# Designing a minibinder for a colicin E3-like ribonuclease domain

The target is a bacterial colicin E3-like ribonuclease domain-containing protein.

Target sequence: MDPYKGSVRTNGRSGKSARFYEWDHTHNDIEVYGPGPAYRHLGSMDPRDGDMYKGPVKGRNLQGKLR

Starting binder sequence: SLFRLIVTVTKEGDILFATPDGLQVVGQESPAAARARLDAFAAAVRRERPDVDVEVDGKVVTIELPPDSEDAKADIERIARSLGLDVHLSPRPQ

Computed backbone of the complex, before any changes:
Amino acid sequence: MDPYKGSVRTNGRSGKSARFYEWDHTHNDIEVYGPGPAYRHLGSMDPRDGDMYKGPVKGRNLQGKLR
Amino acid sequence: SLFRLIVTVTKEGDILFATPDGLQVVGQESPAAARARLDAFAAAVRRERPDVDVEVDGKVVTIELPPDSEDAKADIERIARSLGLDVHLSPRPQ
Repeated sequence: MDPYKGSVRTNGRSGKSARFYEWDHTHNDIEVYGPGPAYRHLGSMDPRDGDMYKGPVKGRNLQGKLR
Repeated sequence: SLFRLIVTVTKEGDILFATPDGLQVVGQESPAAARARLDAFAAAVRRERPDVDVEVDGKVVTIELPPDSEDAKADIERIARSLGLDVHLSPRPQ
């Protein structure tokens, strides 16, 4: 599979539908981010049901990893 | 060691493949399409590889393989690809 950058993966979509995911091996959940250029954190997802169980964290984004 | 693949569908219609090696993402046309493909994937794996332990729980499919199950991984990759899910479960060549 084609990683977007390092541990970050993408659904390959552009615009508002773009999503970026990063596996959190420490908490066994998935960090979810929205489209660039902001790449804002949208929340944390439980992989066992695909639902967001934590909301967005202010200031968290992928700009440092994706620029 | 044990190879575990967890496959889940998001509200946005993305299918997430989580393995010990990391996360892979496949976008779909809609949540309904993603769910249909997940179900078809689980059914196809059970049909073609009845020796493989497949658990389906809602939007989540869990597959566990014994160590050195490279033939099973290759079959699962082929099944996924036939359903439009381009995923890689082990380093190449296998």

Every structure and binding outcome here is a computational prediction, and none comes from an assay.

## 1. T8M

Binder T8, on strand 1, rests against target P47 and hydrogen-bonds to its backbone. If T8M were built, would it beat the starting design, our first template?

Probably not, as the two are predicted to be even. M8 loses the hydrogen bond but touches target I30 as well as P47, so added nonpolar contact may offset the loss. T8 stays.

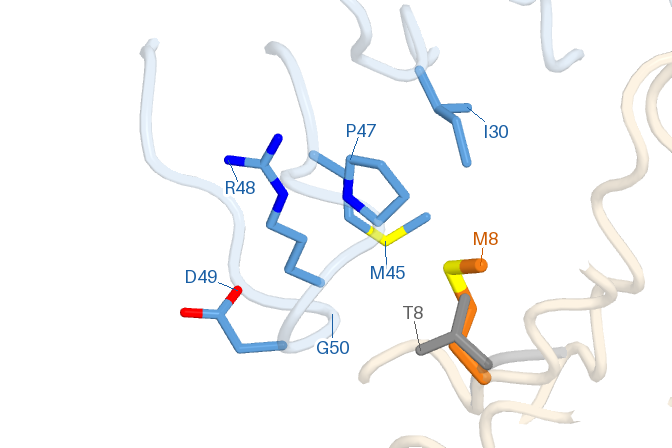
T8M near target I30, M45 and P47 to G50, with the old side chain gray, the new one orange and target residues blue. The close-ups each come from a single predicted structure, whose polar contacts are dashed; the text follows the consensus of the predictions, so the two can differ.

## 2. G27P

Binder G27, on strand 3, only grazes target N11 and R13. Does G27P weaken binding?

No, predicted binding is stronger. P27 sits against target N11, binder E12 gains a backbone hydrogen bond to target R13 and contact with R19, and binder T8 reaches target G50. Proline's ring adds surface and restricts the backbone, which may steady this edge of the interface. This mutant becomes the template.

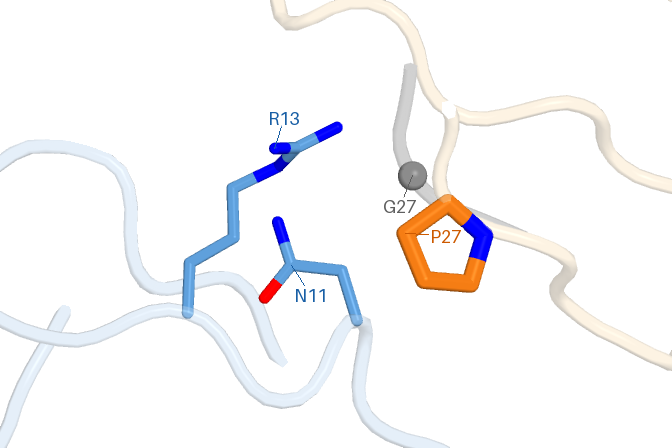
G27P beside target N11 and R13.

## 3. L65M

Binder L65, on strand 5, has no lasting contact with the target. Does L65M damage the interface?

No, predicted binding holds. M65 also stays clear of the target, and although binder T10 loses contact with target M45, this exchange of similar hydrophobic residues seems to matter little. The template is unchanged.

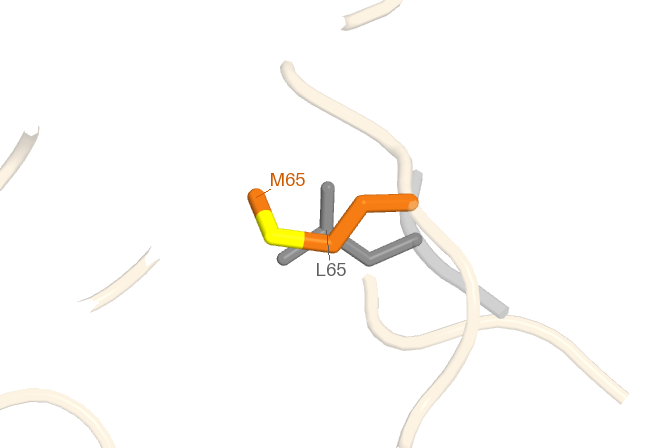
L65M, with no target residue close enough to draw.

## 4. I6Y and D57R

Binder I6, on strand 1, lies against target P47 and R48, while D57, on strand 4, has no regular partner on the target. Would a mutant with I6Y and D57R outdo the template?

Most likely, yes, and by a large predicted margin. Y6 meets the same residues, and R57 still makes no stable contact. Elsewhere, binder T10 and V25 lose contact with target M45 and T10, respectively, and binder K11 comes near the like-charged target R19.

An aromatic ring may cover proline and arginine better than isoleucine does, and a positive charge may suit the target's acidic D49 and D51. This mutant alone cannot divide the credit. Both substitutions enter the template.

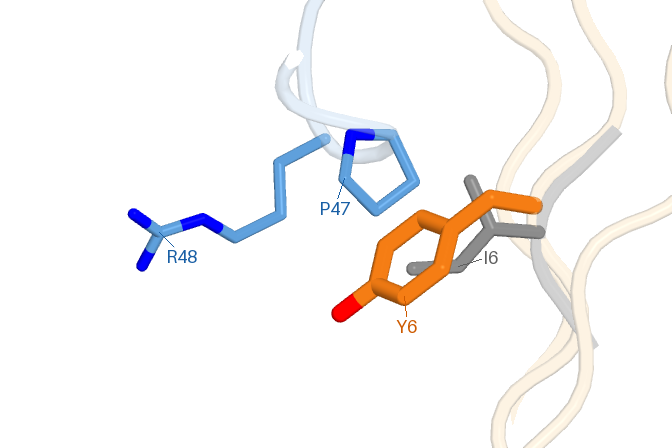
I6Y beside target P47 and R48.

## 5. A43R

Binder A43 is on helix 1, away from the target. Does A43R make for a weaker binder?

No, computed binding is about the same. R43 finds no partner either, so its charge probably lies too far away to matter. A43 is kept.

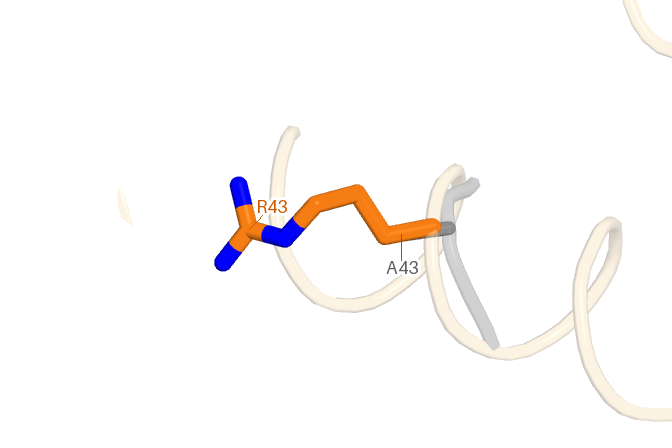
A43R, with no target residue within drawing range.

## 6. Q24K

Binder Q24 lies on strand 3, between the interface residues L23 and V25, but does not itself engage the target. Does Q24K harm the interface?

No, binding is expected to hold. K24 makes no steady contact, probably because side chains alternate along a strand and this one faces away from its neighbors' partners. The template keeps Q24.

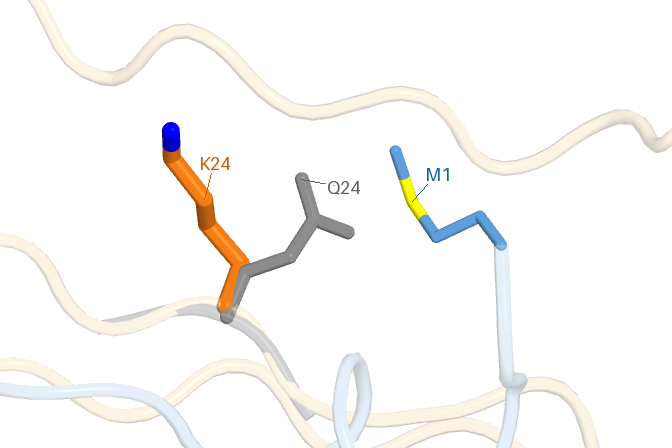
Q24K with target M1 nearby.

## 7. P27D and Q28W

Binder P27 touches target N11, and Q28, in the following loop, makes a backbone hydrogen bond to target R13. Would P27D with Q28W bind better than the template?

Probably not, as it falls far short in the prediction. D27 keeps the N11 contact and forms a salt bridge with R13, and W28 preserves the backbone bond. However, binder G13 loses its own backbone bond to target R13.

Losing proline's rigidity or adding tryptophan's bulk could be responsible, and a new salt bridge is evidently no guarantee of a gain. Neither substitution is kept.

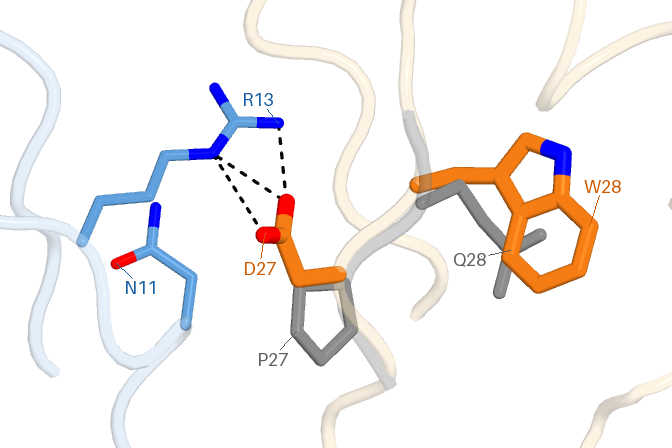
P27D and Q28W beside target N11 and R13.

## 8. Y6S and K59S

Binder Y6 covers target P47 and R48. Binder K59, in a loop, touches target G50, hydrogen-bonds to its backbone and forms a salt bridge with D51. Do Y6S and K59S together weaken binding?

Yes, predicted binding is much weaker. S6 reaches only P47, and S59 loses hold of the target. Binder T8 also leaves target G50, and binder R4 approaches the like-charged target R48. Serine is probably too short for these roles, though the two losses cannot be separated. The template stands.

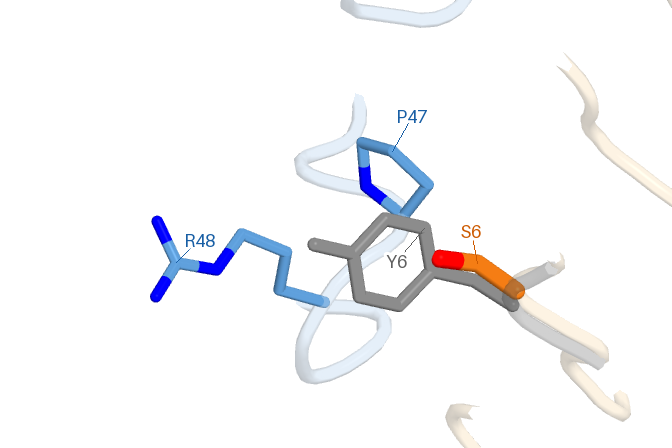
Y6S beside target P47 and R48.

## 9. R57D

Binder R57 has no persistent contact with the target. Does R57D, which restores the starting residue, hurt the interface?

Yes, predicted binding suffers. D57 makes no steady contact either, so contacts do not explain the drop. Longer-range electrostatics might, since aspartate puts a negative charge near target D49. Because Y6 is still present, this mutant shows that D57R contributed to the gain in mutant 4. R57 stays.

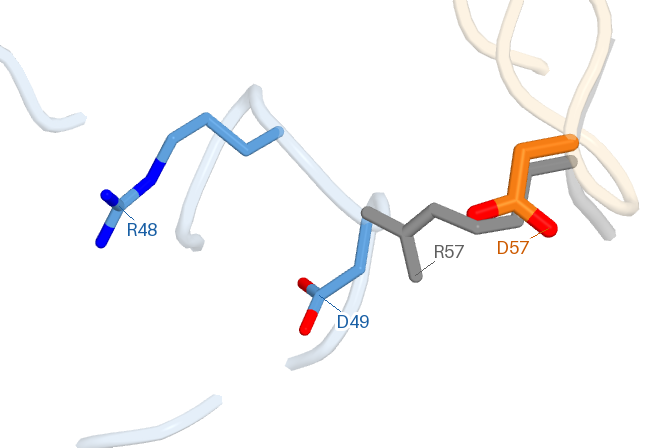
R57D near target R48 and D49.

## 10. A18G

Binder A18, on strand 2, lightly brushes target W23 and P47. If A18G were made, would it beat the template?

Probably not, as it is predicted to fall short. G18 only skims W23, while binder L23 gains contact with that ring. The alanine methyl may fill a small hydrophobic gap, and glycine's flexibility may also loosen the strand. A18 remains.

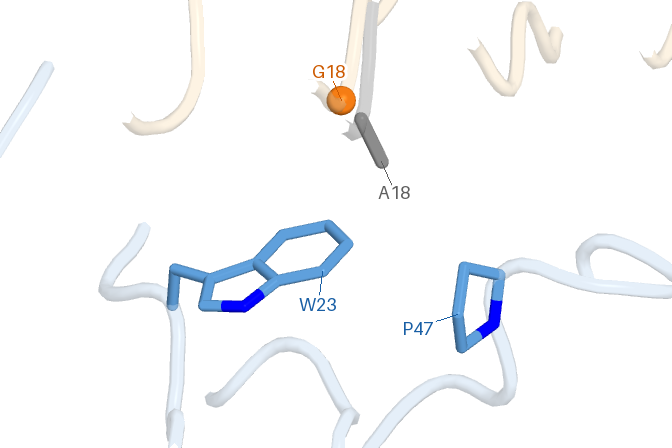
A18G near target W23 and P47.

## 11. V60T

Binder V60, on strand 5, leans on target R48 and D49. Does V60T reduce binding?

No, the model predicts stronger binding. T60 retains those contacts, adds P47, and hydrogen-bonds to the backbone of target P47, D49 and G50. Other contacts shift: binder T10 now touches target Y21 and M45, binder L16 moves from target M45 to I30, and binder K59 gives up its hydrogen bond to G50.

Threonine has nearly valine's shape, with a hydroxyl replacing a methyl. That likely lets it satisfy the loop's polar backbone without spoiling the fit. This mutant is the new template.

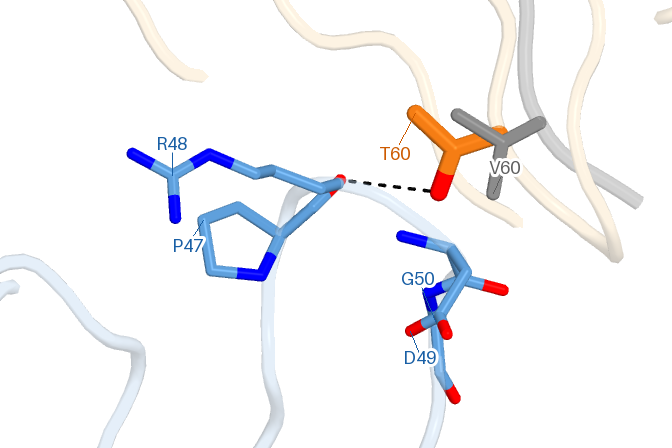
V60T beside target P47, R48, D49 and G50.

## 12. Q28F and T62I

Binder Q28 bonds to target R13 through the backbone, and binder T62, on strand 5, just grazes target R48. Do Q28F and T62I damage the interface?

Yes, binding is expected to suffer. The new hydrophobic residues add nothing to those contacts. Meanwhile, binder T10, D14 and T60 lose close contact with target M45, Y21 and P47, respectively, although binder L16 regains M45. The binder may sit slightly differently, but neither substitution can be singled out. Both are dropped.

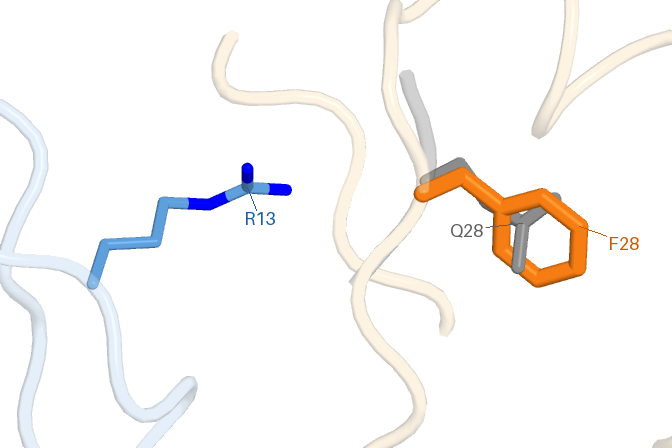
Q28F beside target R13.

## 13. P67A

Binder P67 lies in a loop clear of the target. Would P67A improve on the template?

Probably not, since they come out even in the prediction. A67 makes no contact either, and proline's stiffness seems dispensable this far from the interface. The template is unchanged.

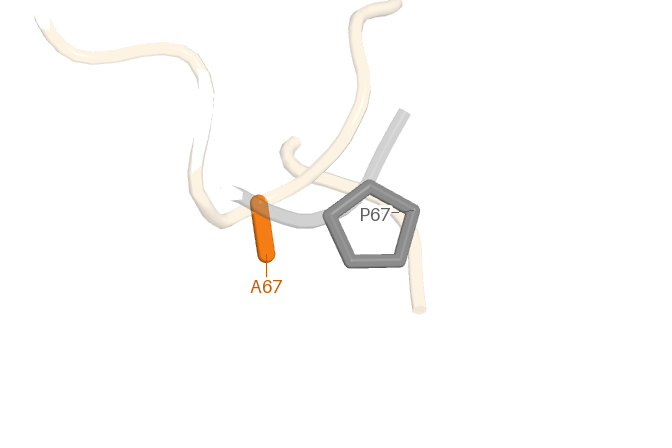
P67A, with no target residue near enough to show.

## 14. T10W

Binder T10, on strand 1, nestles against target Y21 and M45. Does T10W make the binder weaker?

Yes, it is predicted to be far weaker. The model cannot place this mutant on the target with confidence, so there are no reliable new contacts to describe. Tryptophan is probably too large for the space that threonine fills. T10 stays.

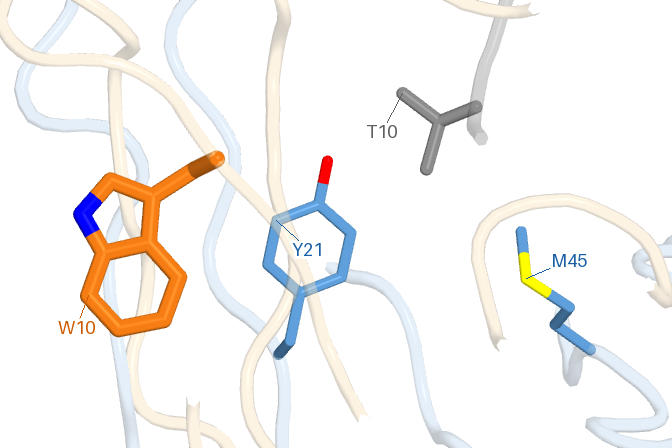
T10W laid onto the template's pose, beside target Y21 and M45.

## 15. L23F

Binder L23, on strand 3, touches target Y21, E22, W23 and I30 and makes a backbone hydrogen bond to R9. Does L23F impair the interface?

Yes, computed binding declines. F23 keeps Y21 and I30 and now leans on R9, but loses E22, W23 and the hydrogen bond. A flat, rigid ring probably fits this hydrophobic patch less well than a branched aliphatic chain. L23 is retained.

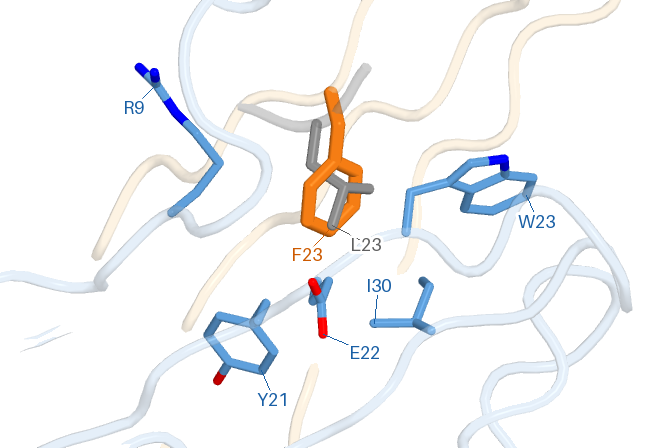
L23F among target R9, Y21, E22, W23 and I30.

## 16. L65M

Binder L65 still makes no lasting target contact. Would L65M beat the template now that it carries Y6, R57 and T60?

Probably not, as they are again predicted to be level. M65 stays off the interface, which likely explains why it makes little difference in either background. L65 stays.

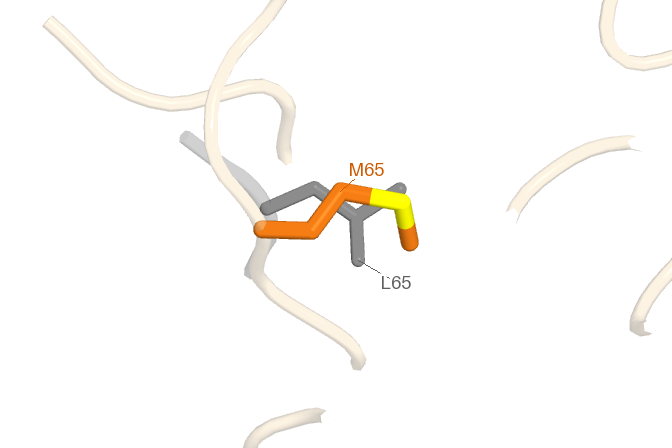
L65M in this template, with no target residue close enough to draw.

## 17. L23I

Binder L23 again starts with its contacts to target Y21, E22, W23 and I30 and its backbone bond to R9. Does L23I weaken binding?

No, predicted binding is essentially unchanged. I23 preserves the nonpolar contacts but not the R9 bond. Binder D14 also loses close contact with target Y21, and binder T60 loses its hydrogen bond to D49.

Both F23 and I23 lack the R9 bond, so the difference between them more likely comes from shape and coverage of E22 and W23. With no gain, the template keeps L23.

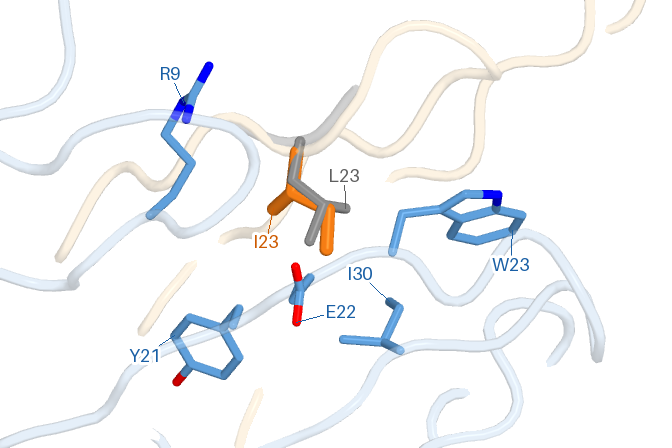
L23I among target R9, Y21, E22, W23 and I30.

## 18. A36R and D86P

Binder A36, on helix 1, and D86, in a loop, both lie away from the target. Do A36R and D86P compromise the interface?

No, binding is expected to hold. Neither new residue reaches the target, which probably explains the tie. Neither is carried forward.

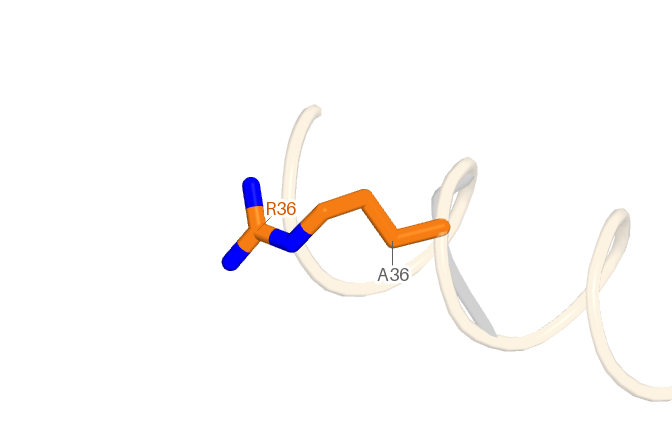
A36R, with no target residue within drawing range.

## What the target wants from a binder

The best design is mutant 11, which carries I6Y, G27P, D57R and V60T. It is predicted to bind far better than the starting design, with a confidently modelled interface.

Final binder sequence: SLFRLYVTVTKEGDILFATPDGLQVVPQESPAAARARLDAFAAAVRRERPDVDVEVRGKTVTIELPPDSEDAKADIERIARSLGLDVHLSPRPQ

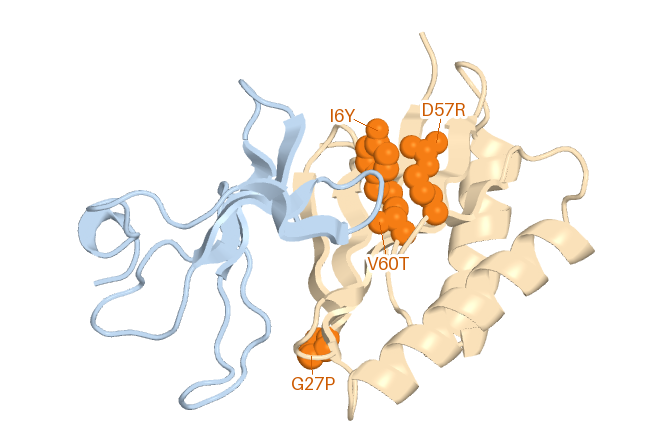
The final complex, with the target pale blue, the binder pale orange and side chains that differ from the start as orange spheres.

On the target's hydrophobic patch of Y21, W23, I30 and M45, the predictions favor small or aliphatic side chains: binder T10, L16, A18, V25, and leucine or isoleucine at 23. Fit appears tight, so avoid tryptophan at 10, phenylalanine at 23 and glycine at 18.

Along the target loop from P47 to D51, they favor a threonine at binder position 60 to bond with the backbone, and arginine over aspartate at 57, which touches target D49 in the final model. Binder Y6 and K59 are worth keeping too, though their support comes from paired substitutions, and shortening both to serine is costly.

Around target N11, R13 and R19, they favor proline at binder position 27. Acidic binder residues complete this edge in the final model, though neither was varied: E12 pairs with target R19, and D14 pairs with R13 while hydrogen-bonding to N11 and Y21. Both mutants with an aromatic residue at binder position 28 are predicted to bind worse, although each carries another substitution.

The substitutions at binder positions 24, 36, 43, 65, 67 and 86 leave predicted binding about the same. The predicted gains come from side chains that match the shape, backbone polarity and charge of the nearby target surface.